# Nanobody edits against a putative Legionella isomerase

The target was the putative 5-carboxymethyl-2-hydroxymuconate Delta-isomerase from Legionella.

Target sequence: MPHLTLEYSSNIIEKDKLLSFFSECHAILATSLPANLASCKSRALCSDIFYIADGDSKHAFIHLDIKVMAGRSDETLQSTAHQLMELLNIYFEESMKKFQLQISIEISELGEFFLKSTR

Starting nanobody, numbered sequentially along the chain: QVQLQESGGGLVQAGGSLRLSCAASGRNSNPLVTGWFRQAPGKEREFVAAIRRGGALTKYVDSVKGRFTISRDNSKNTVYLEMNSLKPEDTAVYYCGATNGVIRLDSSESKYAYWGQGTQVTVSS

In silico complex, binder last:
Amino acid sequence: MPHLTLEYSSNIIEKDKLLSFFSECHAILATSLPANLASCKSRALCSDIFYIADGDSKHAFIHLDIKVMAGRSDETLQSTAHQLMELLNIYFEESMKKFQLQISIEISELGEFFLKSTR
Amino acid sequence: QVQLQESGGGLVQAGGSLRLSCAASGRNSNPLVTGWFRQAPGKEREFVAAIRRGGALTKYVDSVKGRFTISRDNSKNTVYLEMNSLKPEDTAVYYCGATNGVIRLDSSESKYAYWGQGTQVTVSS
Repeated sequence: MPHLTLEYSSNIIEKDKLLSFFSECHAILATSLPANLASCKSRALCSDIFYIADGDSKHAFIHLDIKVMAGRSDETLQSTAHQLMELLNIYFEESMKKFQLQISIEISELGEFFLKSTR
Repeated sequence: QVQLQESGGGLVQAGGSLRLSCAASGRNSNPLVTGWFRQAPGKEREFVAAIRRGGALTKYVDSVKGRFTISRDNSKNTVYLEMNSLKPEDTAVYYCGATNGVIRLDSSESKYAYWGQGTQVTVSS
């Protein structure tokens, strides 16, 4: 059950493309982990107030946090992170051209006390 | 194992319009990238347009910008190429290609894993 959180500074340009970005993230996760597509959940969080390094307005950030069920090898998680990083670079190219954009991704495992409702 | 089927080709007079369809079927039939390429007699296959699965990002070769529109219907797993203001130079066999790989939209045809059989477009003057 992957949970994706994309956090970004409010000066990012490509806000109208976030749903399309998440759609591709879910497709990658469904194939690469693999994950059940129906269980993938994404949200975007805009940081309206942010401060980076020396505070210059040229700075921007994007951070993708992904929590997945345990049981994948390190190789699988690394391959998945690389594919998602490539996708981030593709989707946020305009912001990378306009700003000094720092992009980061973290994949972690859901803890042993993770619960989900069953129907 | 994505299977692609092109349709919508035909004969049209210069200035006319056609709509090509690329229907995807099989396992994993909603690829990350779908592109249109074309091949005129005696020429190599050239890039025309591509679209990402999410629909928000597209790319066109300069010679078709403003005349062709690529779009996607995810509910039908179908990509469309709407071709307007057609010219005799647009005469070619049009192929759709697809991949589940993470590629840029202007990637060469070698990055596409699946191909249809092609549909003929003929533009008469």

All structures and binding effects described here are computed estimates, and only experiments could confirm them.

## 1. Candidate V102H

It would seem from the prediction that V102H left affinity for the target far lower. In the starting design, which served as the first template, V102 of CDR3 lay against target residues I28, E86 and L87. With histidine there, the binder could not be placed on the target with confidence. A small hydrocarbon side chain suits the nonpolar surface of I28 and L87, and the larger, polar imidazole ring probably fitted it poorly. The edit was discarded.

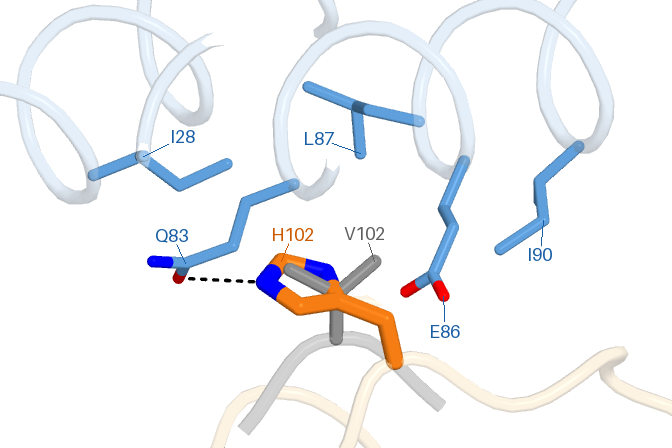
V102H is shown with target I28, Q83, E86, L87 and I90, with the old side chain in gray, the new one in orange and the target's residues in blue. Each close-up shows one of several predicted models, with close polar atoms joined by dashes; the discussion ignores those that don't recur across predictions.

## 2. Candidate L57I

With the template as the baseline, L57I kept predicted affinity at about the same level. L57 of CDR2 touched target K17 and Y91, and isoleucine touched both as well, although binder R52 lost its contact with target I90. The two isomers have the same size and differ in where they branch, so either could plausibly cover the tyrosine ring and the aliphatic part of the lysine. The template retained leucine.

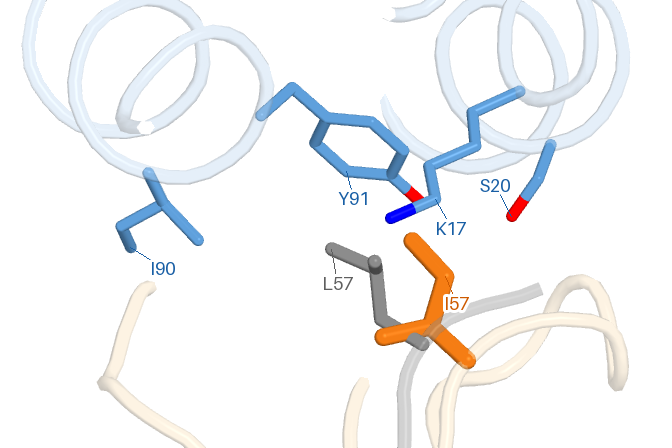
L57I is shown with target K17, S20, I90 and Y91.

## 3. Candidate L32Y

The computed affinity of the L32Y variant, set against the template, came out far behind. L32 of CDR1 had rested on target E24 and I28, whereas the tyrosine variant had no reliable binding position. Leucine offers a compact nonpolar partner for I28, and a longer, rigid aromatic side chain may have been too bulky for that space. The edit was not kept.

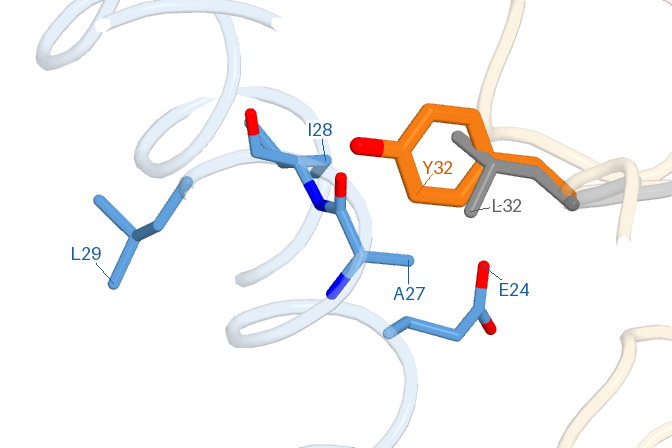
L32Y is shown with target E24, A27 and I28, with the variant laid onto the earlier design's pose.

## 4. Candidate L32F, G54R, A56V, I103L

Together, L32F, G54R, A56V and I103L appeared to leave predicted affinity far lower. In the template, binder L32 contacted target E24 and I28, and in CDR2 the backbone of G54 made a hydrogen bond to target S20 while A56 met target K17. I103 of CDR3 only grazed target I90. The variant yielded no dependable complex.

Three of the edits enlarged side chains at the interface, so crowding was a possible cause, and replacing glycine may also have restricted the CDR2 backbone. No single edit could be blamed, and none was carried forward.

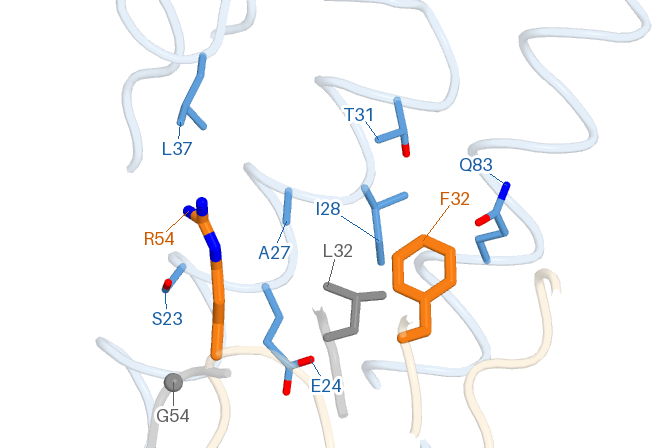
G54R and L32F are shown with target S23, E24, A27, I28 and T31.

## 5. Candidate A56Q

Relative to the template, A56Q sharply lowered modelled affinity. The methyl group of binder A56 had sat against target K17, and with glutamine the binder's placement became uncertain. Although glutamine can hydrogen-bond to lysine, this position may lie too close to the target to take anything much larger than alanine. That reading also fitted the result with valine in candidate 4, where other edits obscured the cause. Alanine stayed.

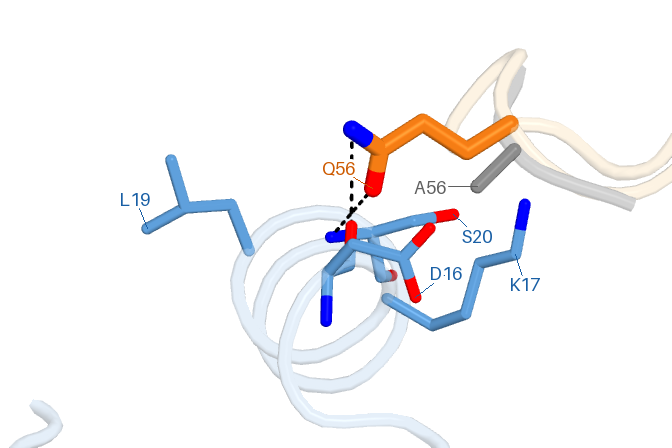
A56Q is shown with target D16, K17, L19 and S20.

## 6. Candidate R52T, R53Y, V102I, I103F

The variant carrying R52T, R53Y, V102I and I103F came out far behind the template in predicted affinity. In CDR2, R52 had formed a salt bridge with target E24 and also touched I90 and Y91, while R53 contacted target A27. In CDR3, V102 lay against target I28, E86 and L87, and I103 brushed target I90. No trustworthy arrangement of the two proteins emerged for the variant.

Threonine could not supply the charge for the salt bridge, and the larger CDR3 side chains may have crowded the surface around target L87 and I90. These possibilities could not be separated, and all four edits were dropped.

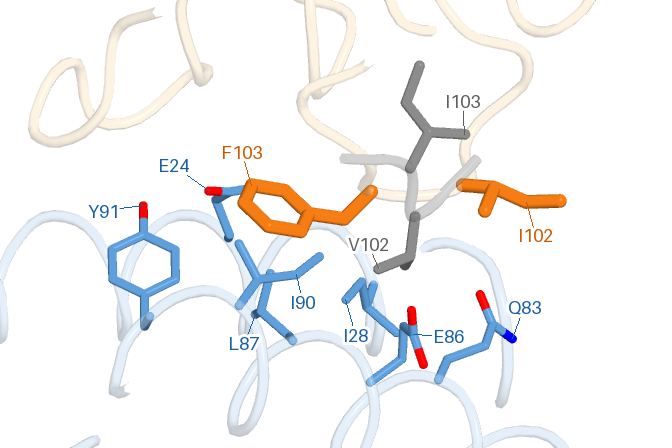
V102I and I103F are shown with target I28, Q83, E86, L87 and I90, with the variant laid onto the earlier design's pose.

## 7. Candidate S29F, R53W, L57I, S107A

It would seem that S29F, R53W, L57I and S107A together left computed affinity higher. Binder R53 had touched target A27, and W53 extended that contact to E24. I57 stayed against target Y91 but lacked the contact that leucine had made with K17. Binder positions 29 in CDR1 and 107 in CDR3 had no consistent contact with the target before or after.

Elsewhere, binder N30 came to rest against target A27 and hydrogen-bonded to its backbone, and binder R104 gained a hydrogen bond to the backbone of target N89. The broad indole of W53 was a plausible contributor, since it could cover both the methyl group of A27 and the aliphatic part of E24. L57I alone had made little difference, but the other three edits were not isolated, so the gain belonged to the set. This candidate became the template.

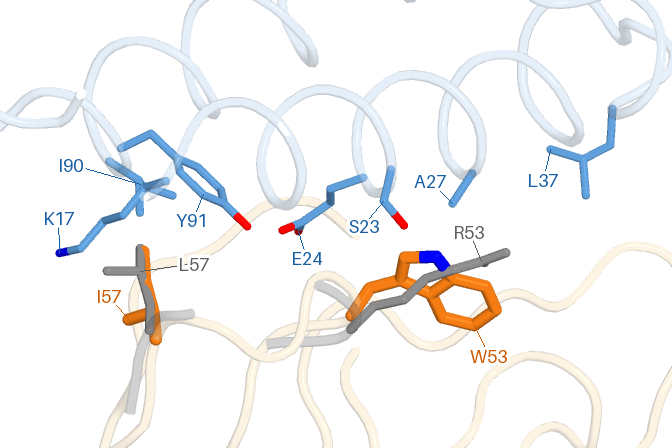
R53W and L57I are shown with target K17, S23, E24, A27 and Y91.

## 8. Candidate N28H, F29L, N30F, I57M

With the new template as the baseline, N28H, F29L, N30F and I57M greatly reduced predicted affinity. In CDR1, N28 had made slight contact with target T31 and F29 had no stable contact. Binder N30 touched target A27 and T31 and hydrogen-bonded to the A27 backbone, while binder I57 lay against target Y91. The variant could not be positioned reliably.

Phenylalanine lacks the amide with which asparagine can bond to a backbone, and it needs more room, so N30F was one possible cause. The other edits could equally have contributed, and the template was unchanged.

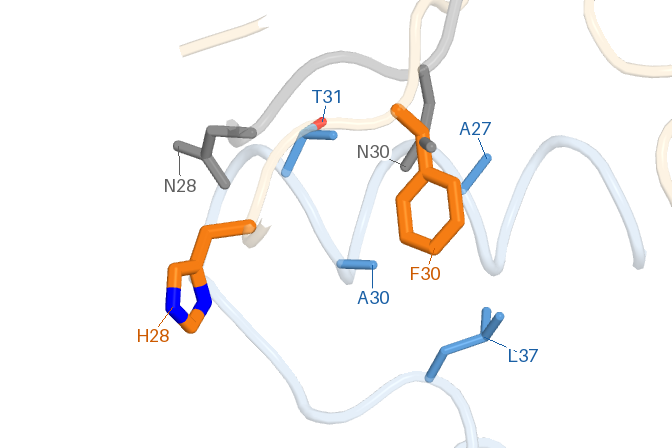
N30F and N28H are shown with target A27, A30, T31 and L37.

## 9. Candidate R52F

Set against the template, the R52F variant came out far behind in modelled affinity. Binder R52 paired with target E24 through a salt bridge and leaned on target I90. With phenylalanine, no credible bound position was found. An aromatic ring might suit I90, but it offers no charge or hydrogen bond to the E24 carboxylate, which probably mattered more. Arginine was retained.

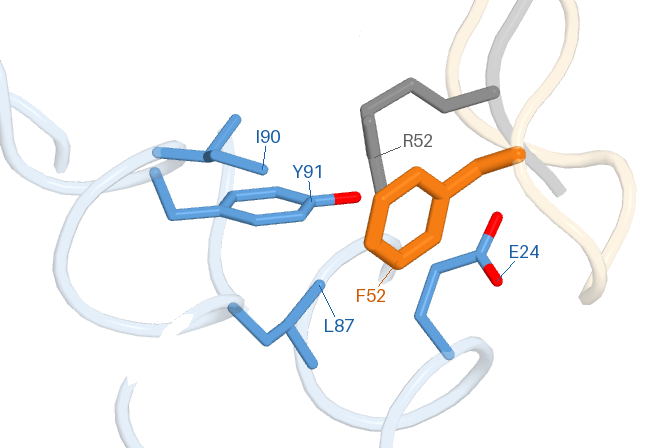
R52F is shown with target E24, L87, I90 and Y91.

## 10. Candidate R52I

R52I appeared to leave predicted affinity far lower. In place of the arginine that engaged target E24 and I90, the binder had a shorter, branched hydrocarbon, and the modelled complex was unreliable. As with phenylalanine, the likely difficulty was that a nonpolar side chain left E24 without its charged partner. The edit was rejected.

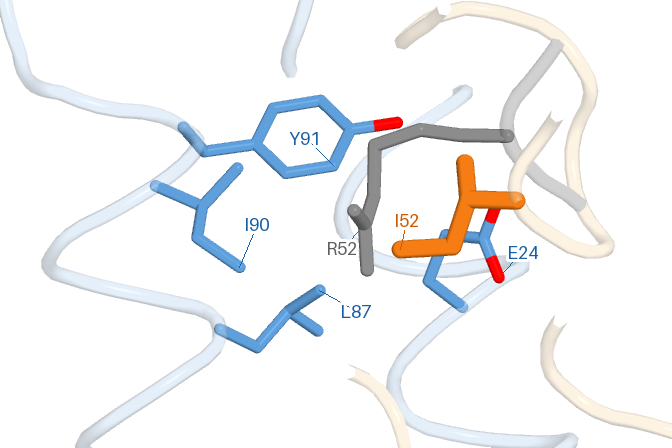
R52I is shown with target E24, L87, I90 and Y91.

## 11. Candidate L32W

Compared with the template, L32W lowered computed affinity. Binder L32 had contacted target E24 and I28, whereas W32 touched A27 and I28. Binder N30 lost both its packing against target A27 and its hydrogen bond to that residue's backbone, and binder V102 lost a contact with target Q83.

The indole was therefore accommodated, but apparently at the expense of neighboring contacts. The penalty was smaller than that of tyrosine on the earlier template, so size alone did not explain the results. Still, every aromatic variant at this position had fared worse, which suggested that the site suited the more compact leucine. L32 was kept.

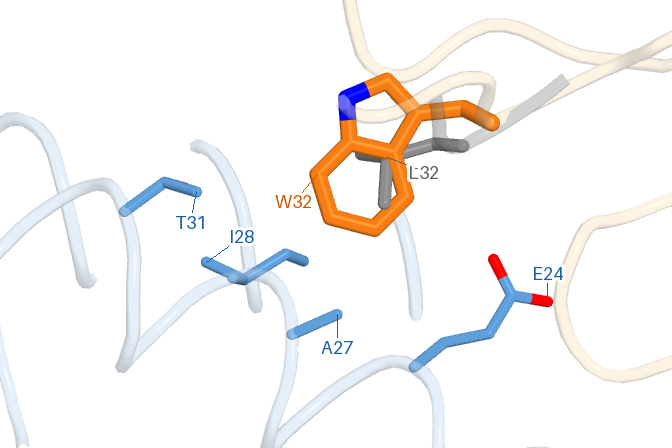
L32W is shown with target E24, A27, I28 and T31.

## 12. Candidate R52S

The predicted affinity of the R52S variant fell far behind that of the template. The binder no longer had a well-defined position once serine replaced the arginine that contacted target E24 and I90. Serine is polar but uncharged, and it was probably too short to reach either residue. A hydroxyl group was evidently no substitute, and the edit was discarded.

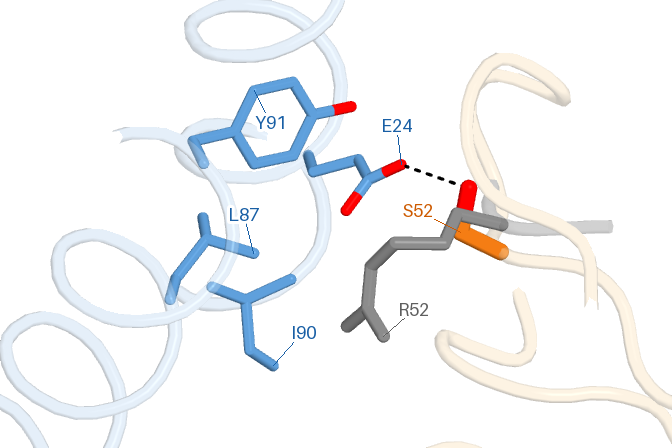
R52S is shown with target E24, L87, I90 and Y91.

## 13. Candidate G101I

It would seem that G101I left modelled affinity higher. Neither glycine nor isoleucine at this CDR3 position made a persistent contact with the target, and binder N30 lost its packing and hydrogen bond with target A27. The contacts thus did not explain the gain. A β-branched residue restricts the backbone far more than glycine does and might have steadied the loop beside binder V102, but this remained conjecture. The candidate became the template.

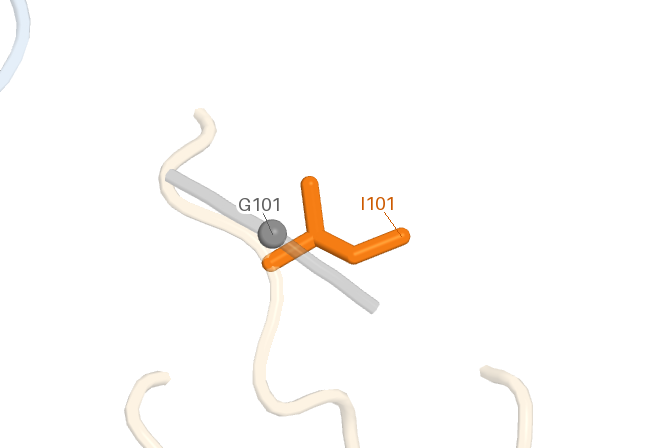
G101I is shown, with no target residue close enough to be drawn.

## 14. Candidate R52K

With the updated template as the baseline, R52K steeply lowered predicted affinity. Lysine preserved the positive charge of the binder arginine that bridged to target E24 and touched I90, yet the variant could not be docked with confidence. Charge alone therefore appeared insufficient. Arginine reaches farther, and its flat guanidinium group can donate hydrogen bonds to both oxygens of a carboxylate, a combination missing from every replacement tried here. R52 stayed.

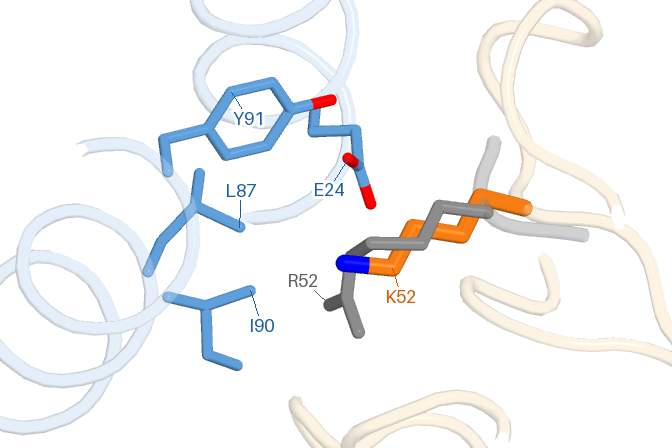
R52K is shown with target E24, L87, I90 and Y91.

## 15. Candidate P31L

The computed affinity of the P31L variant, set against the template, came out ahead. This CDR1 position had no lasting contact with the target as either proline or leucine. The adjacent binder N30 regained its packing against target A27 and the hydrogen bond to its backbone. Meanwhile, binder R52 lost its contact with target I90, and the binder G54 backbone lost its hydrogen bond to target S20.

Removing the proline ring may have let CDR1 settle differently against the target, although these mixed contact changes did not clearly account for the gain. The edit was kept.

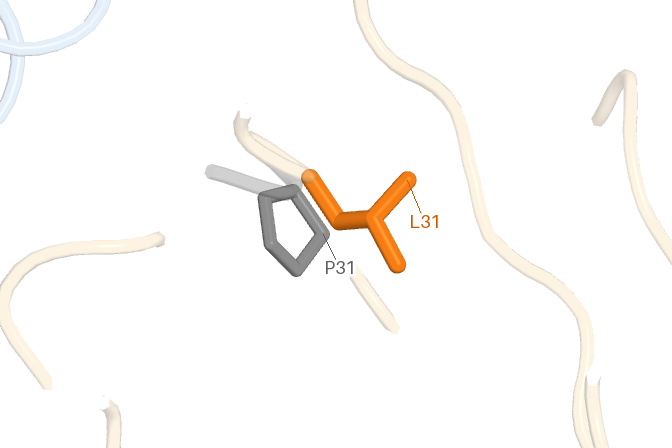
P31L is shown, with no target residue close enough to be drawn.

## The resulting design

Candidate 15 was the best design overall and carried S29F, P31L, R53W, L57I, G101I and S107A. Its predicted affinity was far higher than that of the starting nanobody, and its interface was modelled with moderate confidence.

Final sequence: QVQLQESGGGLVQAGGSLRLSCAASGRNFNLLVTGWFRQAPGKEREFVAAIRWGGAITKYVDSVKGRFTISRDNSKNTVYLEMNSLKPEDTAVYYCGATNIVIRLDASESKYAYWGQGTQVTVSS

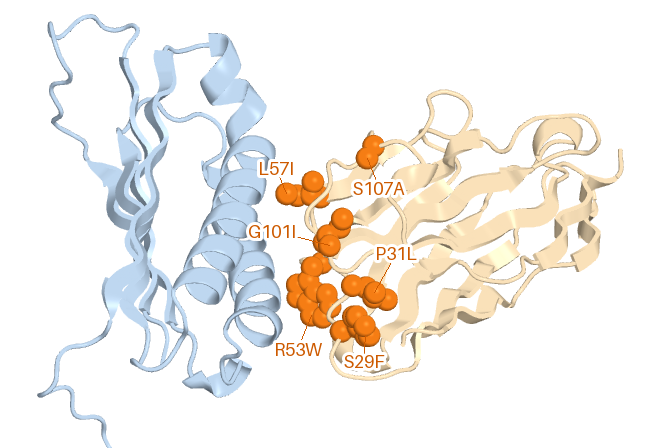
The final complex is shown with the target in pale blue, the binder in pale orange and the side chains that differ from the start as orange spheres.

## What the predictions favored at this site

The site was a helical surface with nonpolar residues flanked by glutamates. The predictions most clearly favored arginine at binder position 52, which in the final complex formed a salt bridge with target E24 and touched Y91. Binder R104 made another salt bridge, with target E93, and rested against I90, although no replacement for it was tested.

Compact aliphatic side chains were favored over the nonpolar patch, with binder L32 on target I28 and binder V102 against target I28, Q83, E86 and L87. Leucine and isoleucine served about equally at position 57, beside target K17 and Y91. Binder W53 covered target S23, E24 and A27 and hydrogen-bonded to S23, while binder N30 bonded to the A27 backbone, though neither position was tested alone. Outside the direct contacts, the predictions favored I101 and L31, possibly through effects on loop shape.

The predictions argued against replacing binder R52, even with lysine, and against aromatic rings at position 32, histidine at 102 and glutamine in place of the small A56.